Side-chain changes in a minibinder against ribonuclease P protein

This site on the ribonuclease P protein component from Pigmentibacter mixes aromatic and aliphatic side chains with lysines, arginines, serines and a glutamate. A binder has to cover the nonpolar surface without stranding those polar groups away from water. The starting design was a 66-residue minibinder. All structures and binding outcomes here were computed, not measured.

Target sequence: MQNQTNFLIEKIENFSLFFEKARKIKTNYFLFYFQVNNSLIDSSVLKYAIISSKKGVHKRAVKRNKARRRIRHALFSVLKTFDLPSEIALDIVFMANRSVLSVTWEQLLEEISLILQKSLKEKEKGFERK

Starting binder: MTLQERFEGLFKFAKSVPFQSDSPLYKRAMSLGKEIEAMPESEREEKILEFLAVMDEFIAEIISEQ

In silico complex, binder last:
């Protein structure tokens, strides 16, 4: 019944607009920014980005690229079984912490799964505007 | 959204960034944000537009490091 995902996956296009309204959750491995809206199209949509900075992760680019890659691979692994409610647009941004370089694969998967579920529960709180 | 609302959202984002950026764009954005808060709201428009433009550049700088 389900294909790879039951929603569209795209990259975030307007970061300034996103960050104007995004909410934040801090985890041990990354900051998680998110915004939940009604989808503008007939399908649910997840838009994402992953940021890895010199200050937050490492001065060397190879390490920053590894951090992004670990989060990206873990995210897409979680998304294979993640269910996005109908007509929802979920925009997410991960800002990596250096601990992402050493966290176990299993812990990273678990944290991403939990934070995605939490973002959907926060829709009720964000809809109340505070 | 009004310009004031856009300013408030992006300044909140800038203040929440967990790492301190050595970026001149970040430093200028923080300086502009503080200046804007000290101004009467009726006089903020030009400075808010400047802040938004600087933040656009800062965010683009961050994203280009992917």
């Amino acid at each position: 019944m389900q294909n790879q995902t039951n929603f569209l996956i795209e990259k975030i296009e307007n970061f300034s607009l996103f960050f104007e309204k995004a909410r934040k959750i801090k985890t041990n491995y990354f900051l998680f920014y998110f915004q939940v809206n009604n989808s503008l199209i007939d399908s649910s949509v997840l838009k994402y980005a992953i940021i890895s900075s010199k200050k937050g992760v490492h001065k060397r680019a190879v390490k920053r690229n590894k951090a992004r890659r670990r989060i990206r691979h873990a995210l897409f692994s979680v998304l294979k079984t993640f269910d996005l409610p109908s007509e929802i647009a979920l925009d997410i941004v991960f800002m990596a912490n250096r601990s992402v370089l050493s966290v176990t694969w299993e812990q990273l998967l678990e944290e991403i799964s939990l934070i995605l579920q939490k973002s959907l529960k926060e829709k009720e709180k964000g809809f109340e505007r505070k | 959204m009004t310009l004031q609302e856009r300013f408030e959202g992006l300044f909140k984002f800038a203040k929440s960034v967990p790492f301190q950026s050595d970026s001149p764009l970040y430093k200028r954005a923080m300086s502009l944000g503080k200046e804007i808060e000290a101004m009467p709201e009726s006089e903020r428009e030009e400075k808010i537009l400047e802040f938004l433009a600087v933040m656009d550049e800062f965010i683009a700088e961050i994203i280009s490091e992917q």

Candidate 1. The starting binder received Ile62→Leu, Ile63→Val and Glu65→Tyr in helix 3. Both isoleucines had rested against target Ile51, Ile63 also met Phe15, and Glu65 grazed the target's Ser52–Lys54 loop. In the model, these changes made the binder far stickier, and they were kept. Tyr65 lay along that loop, with a backbone-to-backbone hydrogen bond to target Ser52 and a backbone hydrogen bond to Arg68. This may have outweighed the packing lost at target Ile51, Lys55, Gly56 and Arg68, though no change was isolated.

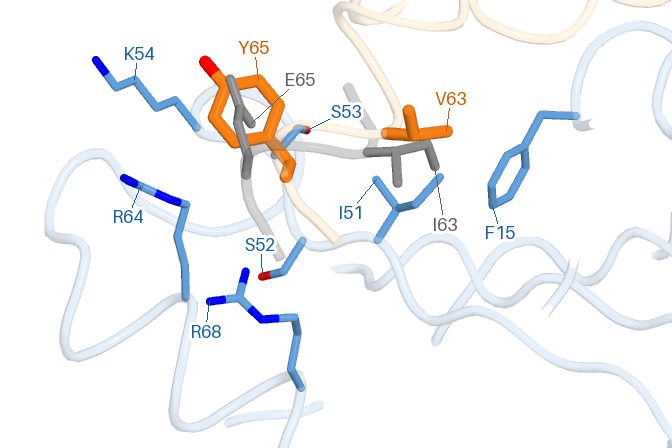
Glu65→Tyr and Ile63→Val near target Phe15, Ile51, Ser52 and Arg68, with old side chains gray, new ones orange and target residues blue. Throughout, dashed lines are the polar contacts of just the one model drawn; the text goes by what most predictions agree on, which may be fewer bonds.

Candidate 2. Phe13→Asp in helix 1 accompanied Asp56→Phe and Tyr65→Leu in helix 3. Phe13 had contacted target Phe19, Tyr33 and Met95, Asp56 had hydrogen-bonded to target Ser16, and Tyr65 had lined the target loop. Built from the best design so far, this candidate was predicted to be much the weaker binder. It had no reliable placement, and losing either ring or the hydrogen bond could have contributed.

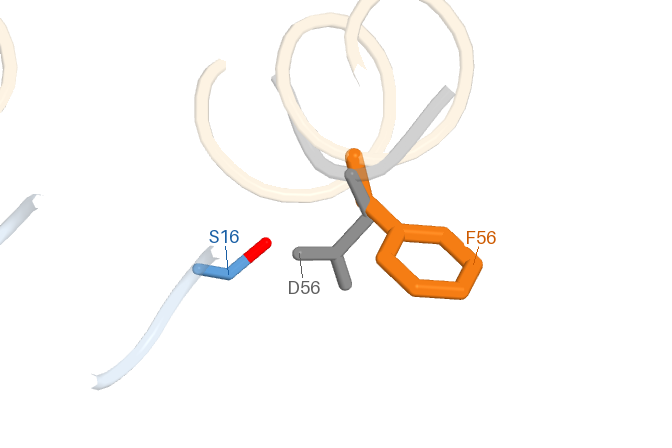
Asp56→Phe beside target Ser16, overlaid on the earlier design's pose.

Candidate 3. Ile59→Tyr replaced a helix 3 residue nestled against target Phe15, Ser16 and Phe19. Against the best design so far, the prediction came out far worse. No dependable complex emerged, perhaps because tyrosine was too bulky for a space that suited isoleucine.

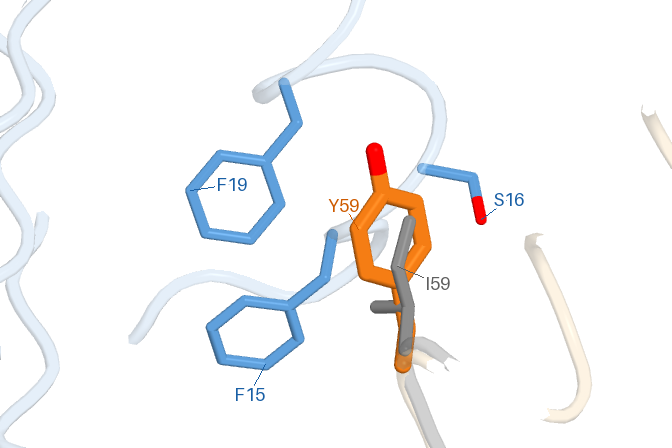
Ile59→Tyr with target Phe15, Ser16 and Phe19, overlaid on the earlier pose.

Candidate 4. Leu10→His altered a helix 1 residue lying against target Phe19 and Glu20. The computed result was a large loss in affinity. His10 kept the Glu20 contact and hydrogen-bonded to target Ser16, but left Phe19. A polar bond apparently could not replace leucine's fit against that ring.

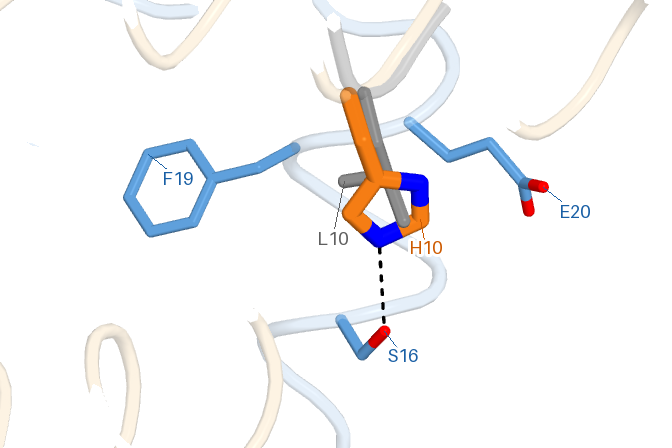
Leu10→His beside target Ser16, Phe19 and Glu20.

Candidate 5. Phe13→Lys removed the binder ring that met target Phe19, Tyr33 and Met95. In the model it looked like a far worse binder than the best design so far. Its placement was uncertain, but a flexible, charged chain probably made a poor partner for this largely nonpolar cluster.

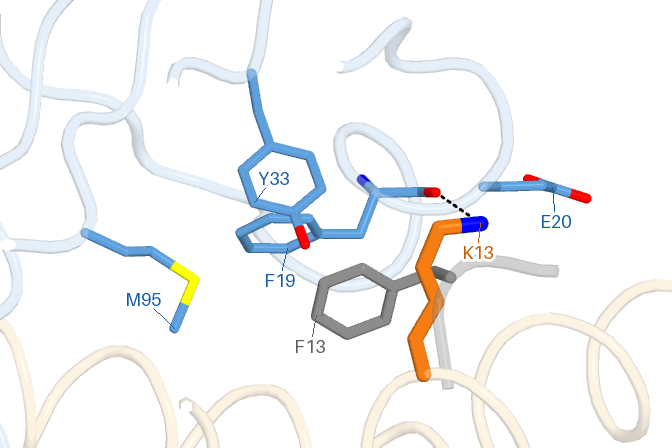
Phe13→Lys near target Phe19, Tyr33 and Met95.

Candidate 6. Phe19→Pro changed a residue late in binder helix 1 that by now only brushed target Lys55. It rendered the modelled binder stickier and was carried forward. Pro19 touched Lys55 just as lightly, but binder Pro18 now met target Gly56 and binder Ser21 hydrogen-bonded to Lys55. Proline's restricted backbone may have helped position its neighbours.

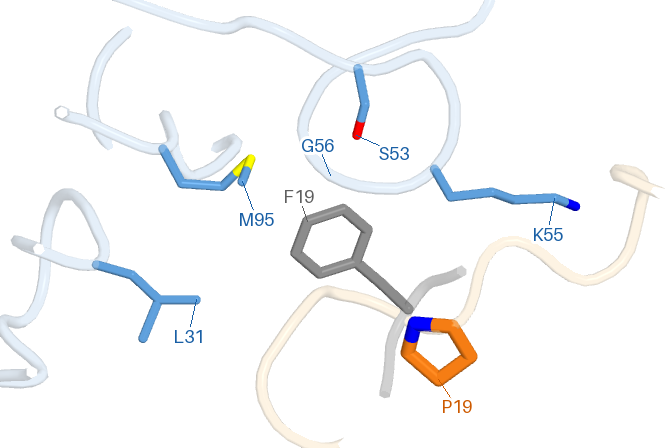
Binder Phe19→Pro near target Lys55, Gly56 and Met95.

Candidate 7. Leu10→Phe enlarged the binder side chain facing target Phe19 and Glu20. Made from the best design so far, this candidate was expected to bind far more weakly. No trustworthy arrangement was found. Since phenylalanine is also hydrophobic, size and shape seemed to matter here.

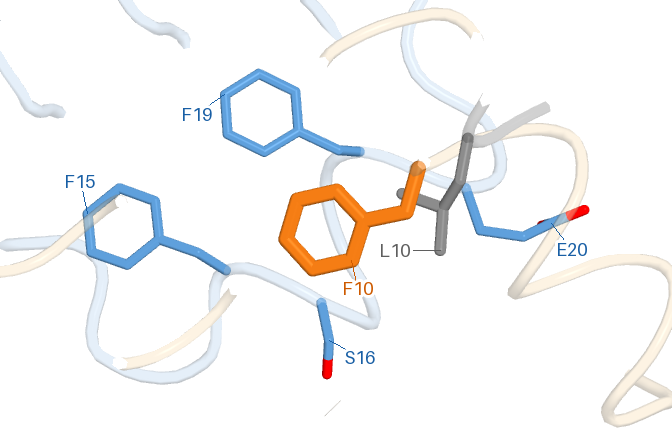
Leu10→Phe near target Phe15, Ser16, Phe19 and Glu20.

Candidate 8. Phe13→Pro, Pro19→Val and Ile59→Phe came together. Phe13 had covered target Phe19, Tyr33 and Met95, Pro19 had grazed Lys55, and Ile59 had met target Phe15, Ser16 and Phe19. Relative to the best design so far, predicted binding was far worse. The complex was unresolved. Proline could have distorted helix 1, or phenylalanine crowded the interface, but the effects could not be separated.

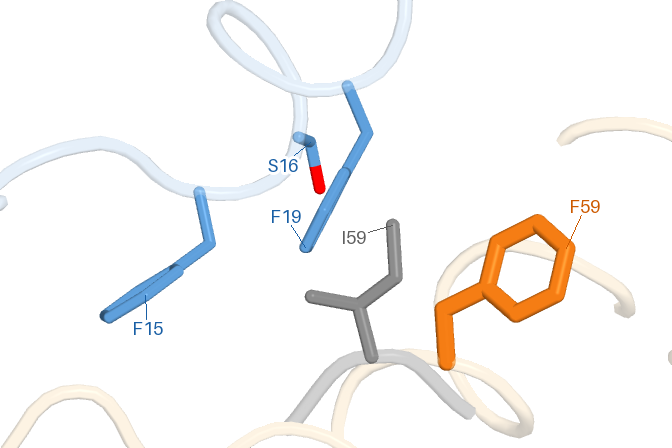
Ile59→Phe with target Phe15, Ser16 and Phe19, superposed on the earlier pose.

Candidate 9. Leu10→His recurred, now in the binder carrying Pro19, where leucine still touched target Phe19 and Glu20. The calculation gave a large loss in affinity. This time no reliable contacts could be assigned, though the result again suggested that a ring suited this position poorly.

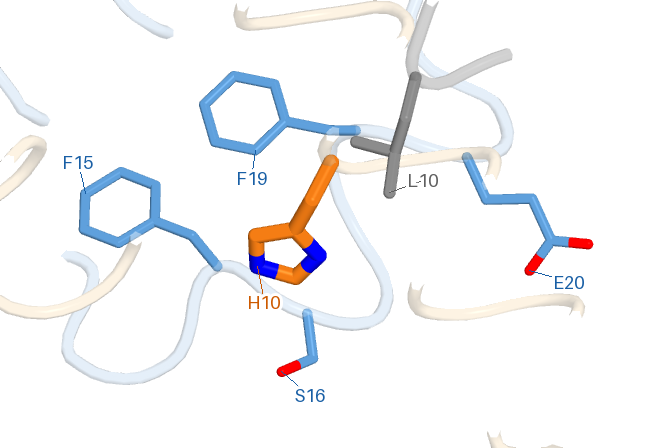
Leu10→His near target Phe15, Ser16, Phe19 and Glu20.

Candidate 10. Ser16→Asp added charge in binder helix 1, where serine had touched target Lys24 and hydrogen-bonded to Tyr33. The modelled candidate looked like a worse binder than the best design so far. Asp16 kept the hydrogen bond and formed a salt bridge with Lys24, but the binder shifted. Its Arg6 lost a salt bridge to target Glu20, and its Glu5 approached that same negative charge, probably costing more than the new pair supplied.

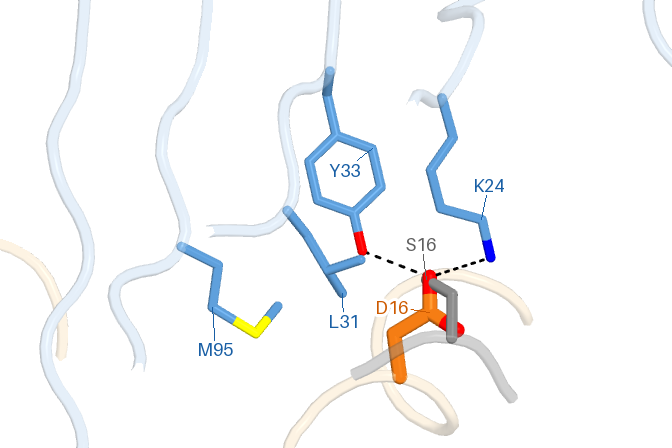
Binder Ser16→Asp beside target Lys24 and Tyr33.

Candidate 11. Arg6→Asn shortened and neutralized the helix 1 residue that lay against target Glu20 and paired with its charge. The change left the binder far less sticky in the prediction. No convincing complex formed, and asparagine presumably lacked the reach and charge to hold that glutamate.

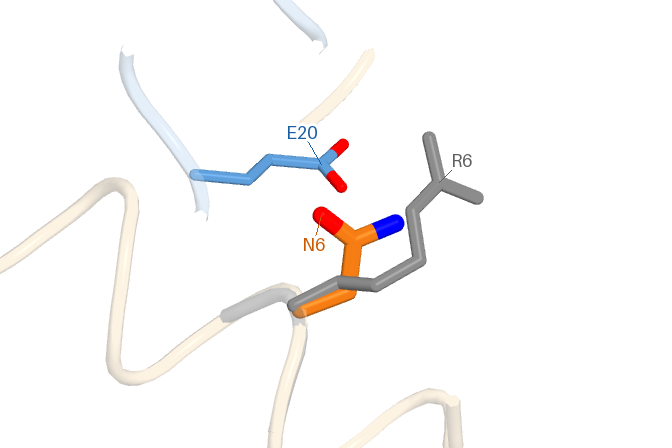
Arg6→Asn opposite target Glu20, laid onto the earlier pose.

Candidate 12. Lys12→Asp and Ser16→Trp in helix 1 joined Asp22→Trp in the following loop. Lys12 had skimmed target Arg129 and Lys130, Ser16 had engaged target Lys24 and Tyr33, and Asp22 had a salt bridge to target Lys55. Derived from the best design so far, this was a much weaker predicted binder. Asp12 paired with target Lys24, and Trp16 leaned on target Lys24, Lys26 and Leu31 without bonding to Tyr33. Trp22 found no steady partner, and binder Ser21 released Lys55. The lost polar bonds may have dominated, though no single change could be blamed.

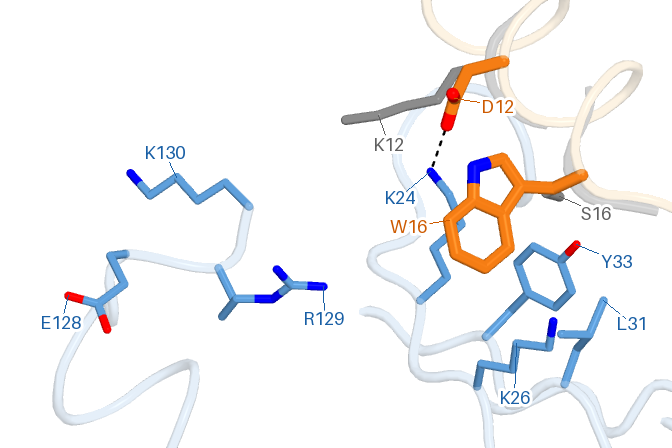
Ser16→Trp and Lys12→Asp near target Lys24, Lys26, Leu31, Tyr33 and Arg129.

Candidate 13. Arg6→His replaced the binder's salt-bridge partner for target Glu20. Compared with the best design so far, computed binding was far worse. His6 still touched Glu20 and hydrogen-bonded to it, but binder Leu10 slipped off target Phe19 and binder Phe13 off Met95. Short and mostly neutral, histidine likely shared asparagine's shortcomings.

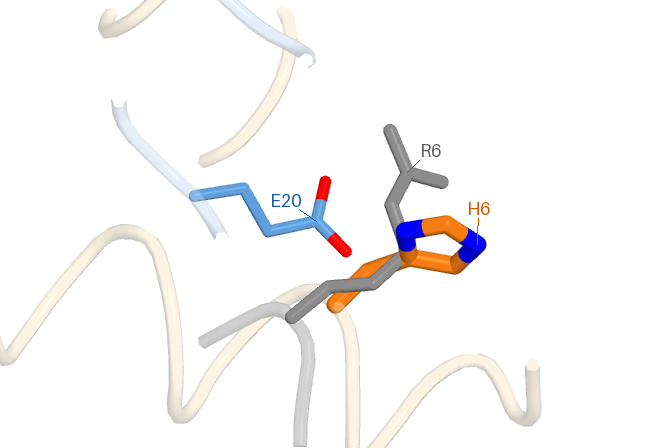
Arg6→His beside target Glu20.

Candidate 14. Pro18→Glu changed a helix 1 residue resting on target Gly56. The prediction was a gain in affinity, and the change was kept. Glu18 made a salt bridge and a backbone hydrogen bond with target Lys55, which gave up its bonds to binder Ser21 and Asp22. Binder Gln20 gained hydrogen bonds to target Ser53 and the Ala96 backbone, plus contact with Met95. Both the added charge and a freer backbone may have helped.

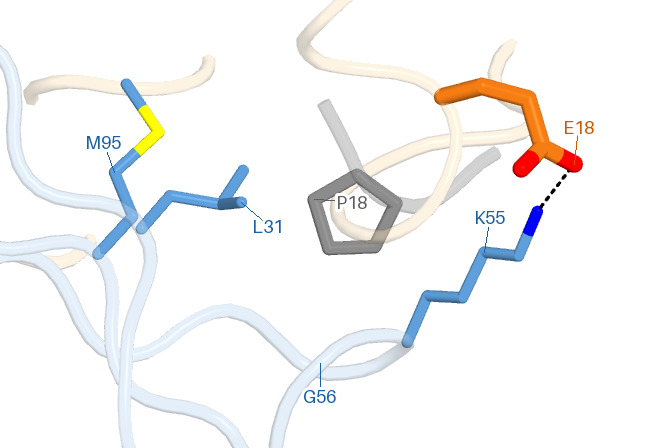
Pro18→Glu near target Lys55, Gly56 and Met95.

Candidate 15. Phe13→Tyr and Gln20→His in helix 1 were combined with Gln66→Pro at the binder's C-terminus. Phe13 had met target Phe19, Tyr33 and Met95, Gln20 had engaged target Ser53, Met95 and Ala96, and Gln66 had touched target Ala49. This looked like a far worse predicted binder than the best design so far. Without a credible placement, contacts could not explain the loss.

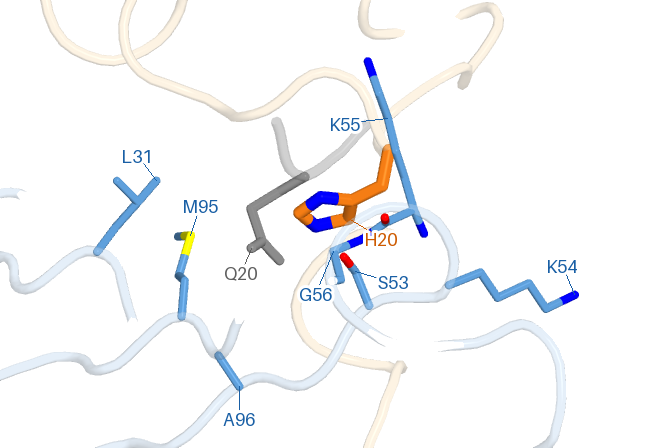
Gln20→His near target Ser53, Met95 and Ala96, overlaid on the earlier pose.

Candidate 16. Tyr65→Phe removed the hydroxyl from a helix 3 residue that lay against target Ser52, Ser53, Lys54 and Arg64, with backbone hydrogen bonds to Ser52 and Arg68. The modelled binder became less sticky. Phe65 retained only the Ser53 contact, while binder Leu62 reached target Met95. The hydroxyl may have helped seat the ring on this polar surface, indirectly supporting the backbone bonds.

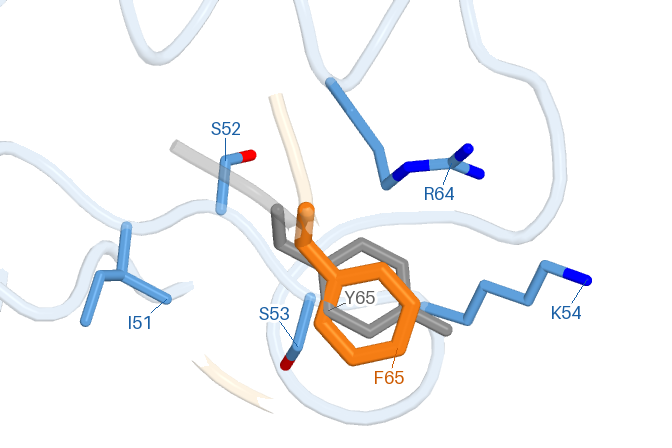
Tyr65→Phe beside target Ser52, Ser53, Lys54 and Arg64.

The best design overall was candidate 14, carrying Pro18→Glu, Phe19→Pro, Ile62→Leu, Ile63→Val and Glu65→Tyr. It was predicted to bind far better than the start, with a confidently modelled interface.

Final binder: MTLQERFEGLFKFAKSVEPQSDSPLYKRAMSLGKEIEAMPESEREEKILEFLAVMDEFIAELVSYQ

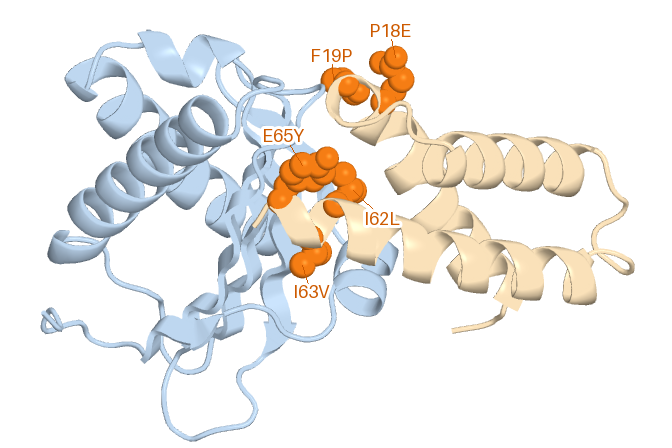
The final complex, with the target pale blue, the binder pale orange and side chains that differ from the start as orange spheres.

For this target, the predictions favored a closely fitted nonpolar centre: binder Leu10, Phe13 and Ile59 around target Phe19, with Phe13 also reaching Tyr33 and Met95. Around it they favored specific polar partners: binder Arg6 for target Glu20, a small neutral Ser16 for target Tyr33, and Glu18 for target Lys55. Binder Pro19 appeared to help indirectly, Gln20 supplied hydrogen bonds, and tyrosine was preferred to phenylalanine at position 65 along the target's Ser52–Lys54 loop. The predictions argued against rings at binder positions 10 and 59, charge at 13, shorter neutral residues at 6, and a new salt bridge that displaced an existing one at target Glu20.